# Side-chain changes in a minibinder against a START domain-containing protein

The target was a START domain-containing protein from Rhodobacterales, possibly a single domain of it.

Target sequence: MPKEPKAVGDILKDKKMTAAYMDYCKRRFCLNEFMFTQNKGNAESLWTRYMDQKKGKEPVNITSKTYKAAKELADQNNFADGGWKKIIETGKKEVISMLNKDVMGFTGSDEYKKYVAENGMGDPKKAAKLLGITDVKKLKEVMVNIAVDDKKTGEKLWKELMKKEKIIEDYKAISSSLKKASLV

Starting minibinder sequence: SQKELNEIRISIAEAIIELLTKELEFAKELQAGAVSGKVSEKNQKAIDSAKQKIAEKKQQIKELKQ

Computed backbone of the complex, before any changes:
């Protein structure tokens, strides 16, 4: 079982978990916040993309104090000022602190459950052996959808697998059997 | 039995609603601190999305009780 993250810093230690977290952030309308914290660009690029609340491409949730400090320098077209390093560090820390408050939302999400099912939970090879199924990859897709309780997609994928494998078993029965065997 | 299975599904949906409610409250906290109209509009999308998902889960529970 992958270790459950308590903060964004924990998520960043695992590239596959980070990818799931980015999907979560996209759905939560905060992917730009996350990308801002990871972007190592210069002051002008970060201002133009993330911090400019008027003309920015992807403005982020930063405090009024941080925004005003950045705006004062940007209005003077002064991106060489040494104060930008601290302004950017402060802005990134503010955004990380906000994102950390939502990590429990991520760990309860379908994105996280999918990551866990794909990377640490269940054993599709064992399930395939028990069920007499040869397409382990397709069975894994079915098992992921059982784990996240996506019945519509799970039933569709299961029907496709049944036709391919020439088996007759409804989705409800297979979902129950896999849960009883602790394979999802 | 079908009744037992439906009760389990309802319990799962209720737990999901609890998590979505926490997501909604977080989005509302961000909205309260928004410094611009663009950020306020983005935060409102997050609020609306959470509300929509909660409504969908509540409808799912209603259908399972029928």
């Amino acid at each position: 079982m992958p270790k459950e993250p308590k903060a964004v810093g924990d998520i960043l230690k695992d590239k596959k978990m980070t990818a799931a977290y980015m999907d979560y952030c996209k759905r939560r309308f905060c992917l730009n916040e996350f990308m801002f914290t990871q972007n190592k660009g210069n002051a002008e690029s970060l201002w133009t993309r993330y911090m400019d609340q008027k003309k920015g491409k992807e403005p982020v949730n930063i405090t009024s104090k941080t925004y005003k400090a950045a705006k004062e320098l940007a209005d003077q077209n002064n991106f060489a000022d040494g104060g930008w390093k601290k302004i950017i560090e402060t802005g990134k820390k503010e955004v990380i602190s906000m994102l950390n408050k939502d990590v429990m939302g991520f760990t309860g999400s379908d994105e996280y459950k999918k990551y866990v099912a794909e990377n640490g939970m269940g054993d599709p090879k064992k399930a395939a052996k028990l069920l007499g199924i040869t397409d382990v990859k397709k069975l894994k897709e079915v098992m992921v959808n059982i784990a996240v309780d996506d019945k519509k997609t799970g039933e569709k994928l299961w029907k496709e697998l049944m036709k391919k494998e020439k088996i007759i078993e409804d989705y409800k029965a297979i979902s129950s059997s896999l849960k009883k065997a602790s394979l999802v | 039995s079908q009744k037992e299975l439906n009760e389990i599904r309802i319990s799962i949906a209720e737990a999901i609603i609890e998590l979505l409610t926490k997501e909604l409250e977080f989005a509302k906290e961000l909205q309260a601190g928004a410094v611009s109209g663009k950020v306020s509009e983005k935060n409102q999308k997050a609020i609306d999305s959470a509300k929509q998902k909660i409504a969908e889960k509540k409808q799912q529970i209603k259908e399972l009780k029928q």

All structures and binding outcomes described here were computed by a predictive model, and none was measured.

## 1. A46E

With A46E, predicted binding weakened. In the parent, the best design up to that point, A46 on the binder's second helix rested against F29, a loop residue of the target. The variant could not be placed on the target with confidence, so no contacts could be assigned to the glutamate. A larger, charged side chain probably fitted poorly where a methyl group had met an aromatic residue. Alanine was retained.

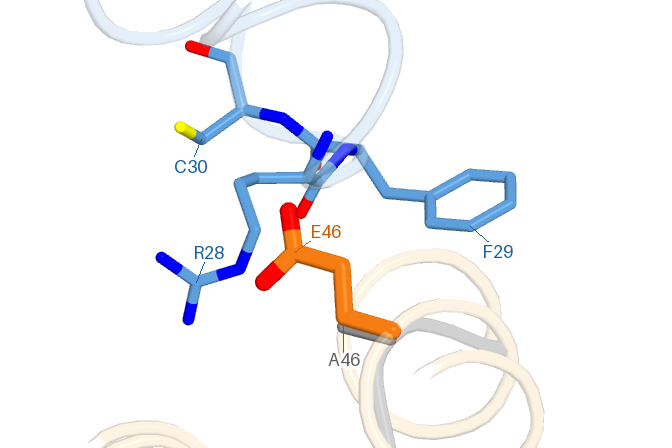
A46E laid onto the parent's pose near target R28, F29 and C30, with the old side chain in gray, the new one in orange and the target's residues in blue. Here and below, any dashes link polar atoms that lie close in one sampled model; some don't hold up in repeat predictions, and the text doesn't count them.

## 2. K42S

Under K42S, computed affinity for the target went down. K42, also on the second helix, had formed a salt bridge with target E33, lain against target F29 and N32, and donated a hydrogen bond to the F29 backbone. With serine there, no reliable binding arrangement emerged. Lysine offers both a long nonpolar stem and a charged tip, and the short, neutral serine presumably could replace neither. The change was dropped.

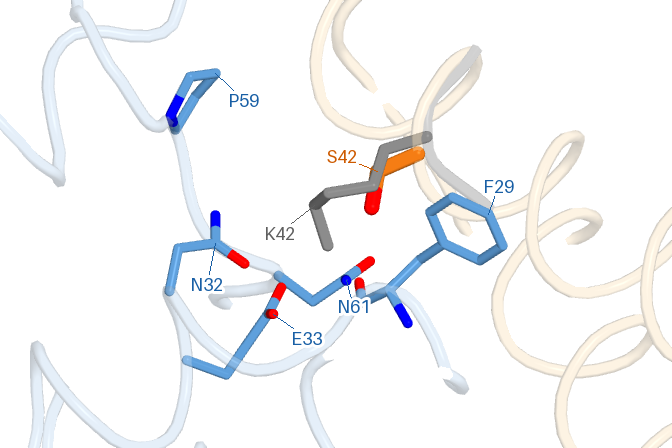
K42S superimposed on the parent's pose, with target F29, N32, E33, P59 and N61.

## 3. A27Y

Between the parent and the A27Y variant, the better predicted binder was the parent. A27, on the binder's first helix, had only grazed target R28, and the tyrosine variant's position on the target was uncertain. There may have been too little room for a phenol ring, since a residue that makes little contact can still occupy a confined space. The parent was kept.

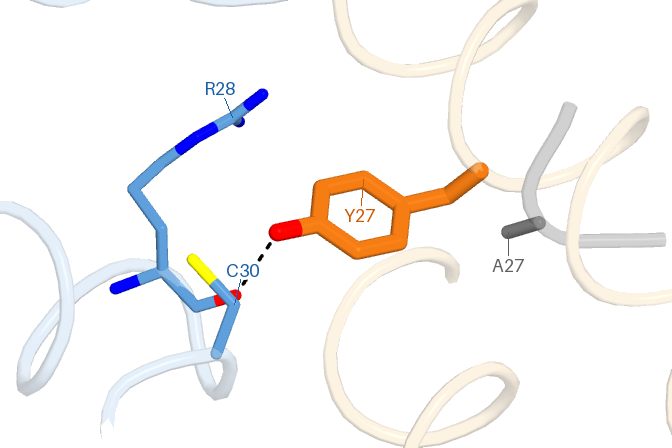
A27Y beside target R28 and C30.

## 4. I16K

Were I16K adopted, the model indicated, the target would be held more tightly. I16, on the first helix, had made no consistent contact with the target. The lysine formed salt bridges with target D110 and D149, although it also came near the like charge of target K113. Attraction to the carboxylates apparently outweighed that repulsion, and this variant became the parent.

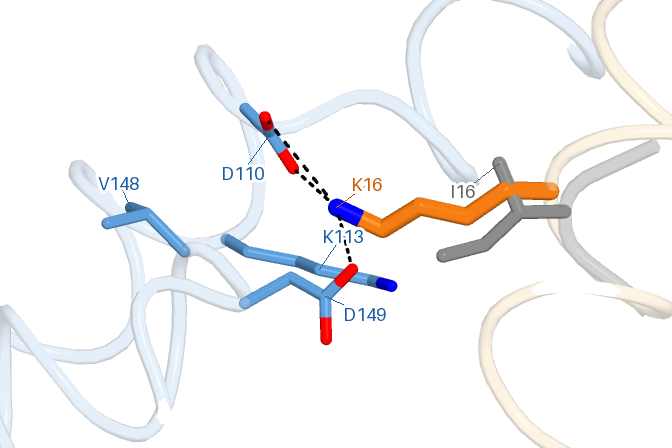
I16K among target D110, K113, V148 and D149.

## 5. L19I

With L19I, modelled binding held roughly steady. Leucine at this first-helix position lay against target G108, and isoleucine did the same. Glycine has no side chain, and the shallow surface it presents may discriminate little between nonpolar residues of equal size and different branching. Leucine stayed in place.

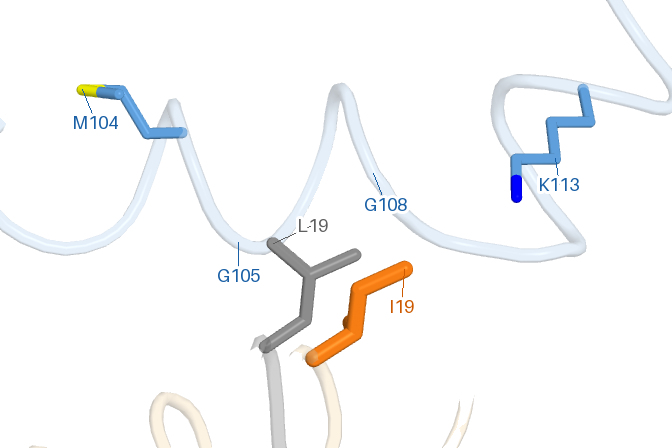
L19I with target M104, G105, G108 and K113.

## 6. L20Y

Under L20Y, predicted affinity rose sharply. L20, on the first helix, had lacked a regular partner on the target, and the tyrosine only brushed target R27. So light a contact did not explain so large a gain. The binder also shifted on the target, so the benefit may have come from the seating of the interface as a whole. L20Y was carried forward alongside I16K.

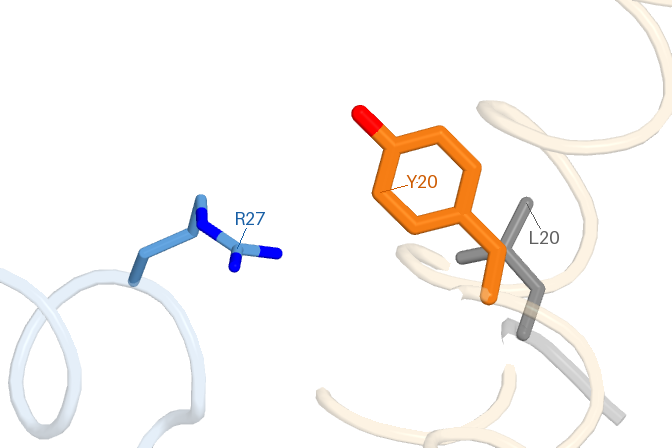
L20Y next to target R27.

## 7. K16M

Of the parent and the K16M variant, the parent was by far the better binder in the prediction. In the parent's shifted pose, binder K16 still formed its salt bridge with target D110, whereas methionine scarcely reached that residue. Methionine is long and flexible like lysine but has no charge. As isoleucine had also fared worse than lysine, the positive charge was probably what this position contributed. K16 was retained.

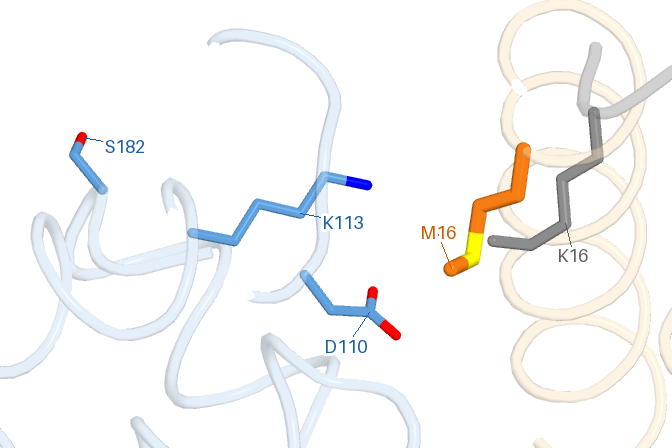
K16M with target D110, K113 and S182.

## 8. F26L

Should F26L be adopted, the target was expected to be held more weakly. The ring of F26, on the first helix, had lain across M98 and D102, which sit about a turn apart on a target helix. Leucine kept the contact with D102 and lost the one with M98. It was still nonpolar, but seemingly too small to span the same surface, and methionine is often a favorable partner for an aromatic ring. Phenylalanine stayed.

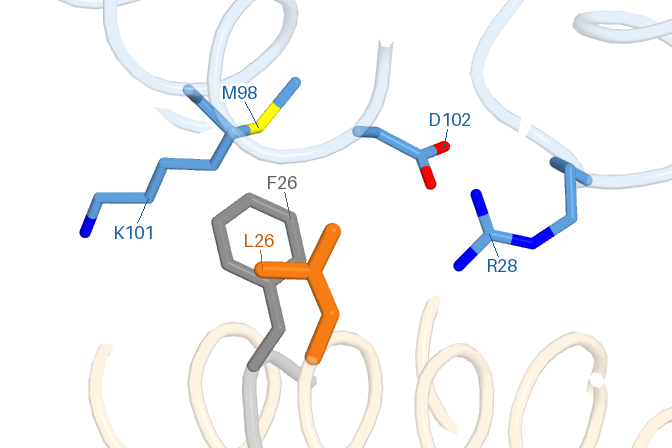
F26L near target R28, M98, K101 and D102.

## 9. K51E

With K51E, computed binding stayed about the same. Neither lysine nor glutamate at this second-helix position made lasting contact with the target, which probably explained why a charge reversal was tolerated. Elsewhere, binder K38 gained a hydrogen bond to the backbone of target K54, without evident net benefit. The change was not carried forward.

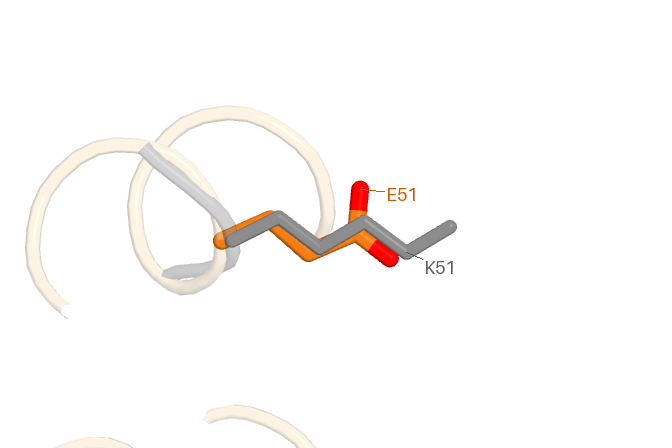
K51E, with the parent laid onto the variant's pose and no target residue near enough to be drawn.

## 10. A46I

Under A46I, modelled affinity fell steeply. The parent's A46 sat against target F29, but the isoleucine variant yielded no trustworthy pose. A charged and a nonpolar replacement had now both done poorly here, which pointed to size as the shared difficulty. The second helix probably approached F29 too closely to admit much more than a methyl group, and alanine was again kept.

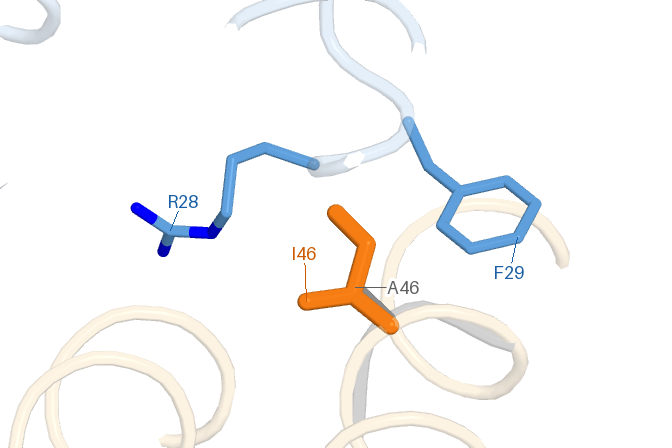
A46I overlaid on the parent's pose, beside target R28 and F29.

## 11. K45Y

Of the two designs, the parent and the K45Y variant, the parent was predicted to bind much better. K45, on the second helix, leaned on target F29, and so did the tyrosine, leaving the loss unexplained by the contacts. A flexible lysine stem may have fitted against the ring better than a rigid phenol did, or its charge may have mattered. The parent stood.

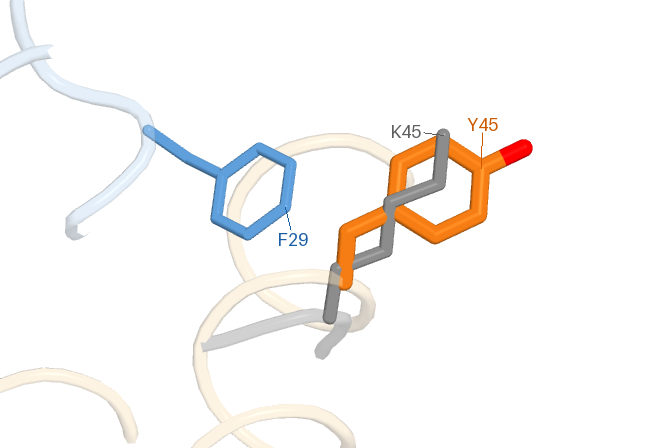
K45Y alongside target F29.

## 12. L30Y

Were L30Y adopted, the computed hold on the target would be weaker. L30, late in the first helix, had nestled against target N61 and M98. Tyrosine still touched M98, but a backbone hydrogen bond replaced the packing with N61. The binder moved, and its F26 picked up a contact with target K101. The bulkier residue may have forced a less favorable seating for which the new contacts did not compensate. Leucine was retained.

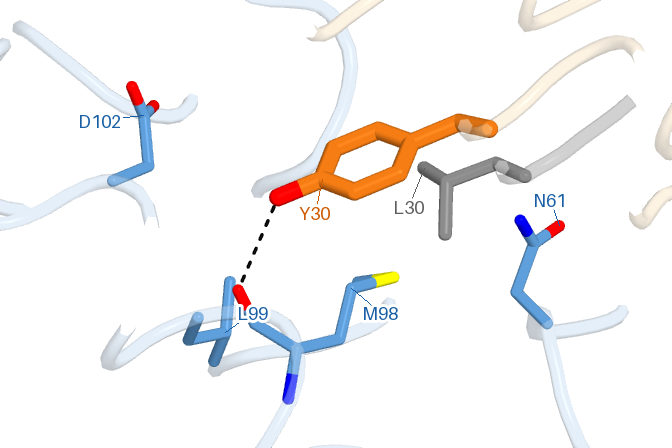
L30Y with target N61, M98, L99 and D102.

## 13. V39T

With V39T, binding weakened in the prediction. V39, early in the second helix, had rested on P59 and N61 in a target loop. Threonine met P59 and V60 instead, the pose shifted, and binder K38 gained a hydrogen bond to the backbone of target K54. Threonine has nearly the shape of valine, with a hydroxyl in place of one methyl, so the result suggested that this site preferred a wholly nonpolar side chain. The change was set aside.

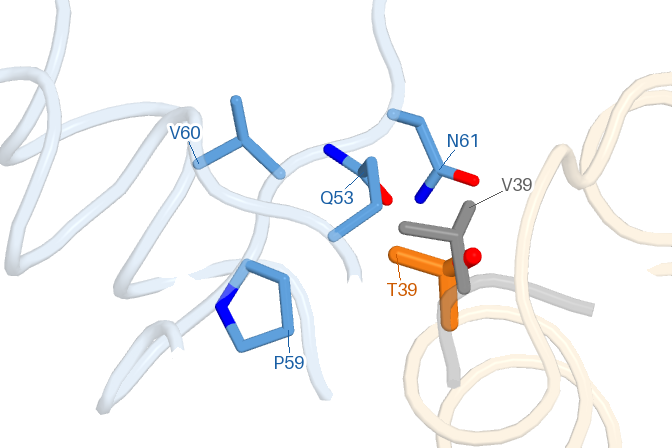
V39T near target Q53, P59, V60 and N61.

## 14. Q2E

Under Q2E, predicted affinity declined. Position 2 lay at the beginning of the binder's first helix, and neither glutamine nor glutamate there engaged the target in any sustained way. The contacts offered no explanation for the loss. Glutamine was kept.

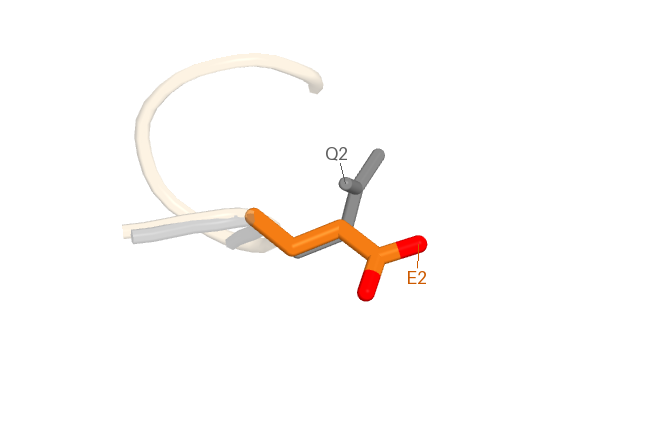
Q2E, with the parent superimposed on the variant's pose and no target residue within drawing distance.

## 15. S36G

Between the parent and the S36G variant, the better modelled binder was the variant. S36, in the loop joining the binder's helices, had pressed against target Q53 and hydrogen-bonded to it, while glycine only skimmed target Q53 and K54. Its neighbors gained contacts, however: binder V35 reached target Y67, and binder V39 reached target Q53 and V60. In exchange, binder E29 lost its salt bridge with target K101, and binder K38 lost its hydrogen bond to the backbone of target G56. The small size and backbone freedom of glycine may have let the loop settle more snugly on the target. The change was adopted.

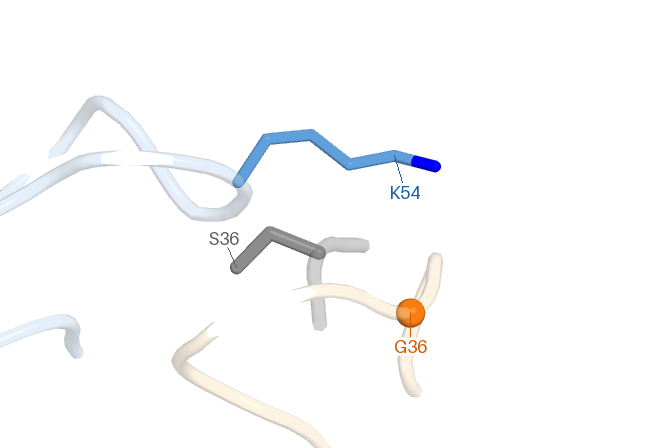
S36G near target K54, with the parent laid onto the variant's pose.

## The final design

The best design overall carried I16K, L20Y and S36G. It was predicted to bind far better than the starting design, and its interface was modelled with confidence.

Final sequence: SQKELNEIRISIAEAKIELYTKELEFAKELQAGAVGGKVSEKNQKAIDSAKQKIAEKKQQIKELKQ

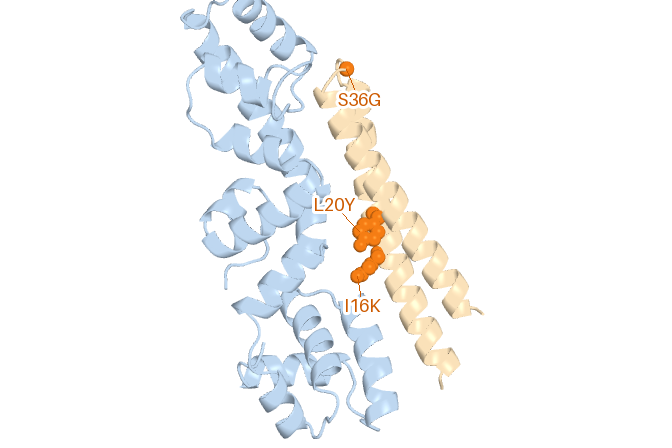
The whole final complex, with the target in pale blue, the binder in pale orange and the side chains that differ from the start as orange spheres.

## What the target wants from a binder

The predictions favored a close fit around target F29, against which binder K42, K45, A46 and S49 all lay in the final design. Position 46 did best with the small alanine, and positions 42 and 45 with the long, flexible lysine, K42 also pairing with target E33.

On the binder's first helix, they favored complementary charges and well-sized nonpolar groups. Lysine at 16 paired with target D110, and E23, which was never varied, paired with target R27 and R28. Phenylalanine at 26 and leucine at 30 covered target M98. Tyrosine at 20 was strongly preferred to leucine, for reasons its contacts left open.

Along the target loop from Q53 to N61, the preferred binder had a flexible glycine at 36 and a nonpolar valine at 39. Binder V35 added packing, the backbones of binder K38 and V39 hydrogen-bonded to the loop's backbone, and binder N43 hydrogen-bonded to target N61.

The changes to avoid, as the predictions ranked them, were added bulk at binder positions 27, 30, 45 and 46, loss of the lysines at 16 and 42, a smaller side chain at 26, a polar one at 39 and, without an evident structural cause, glutamate at 2.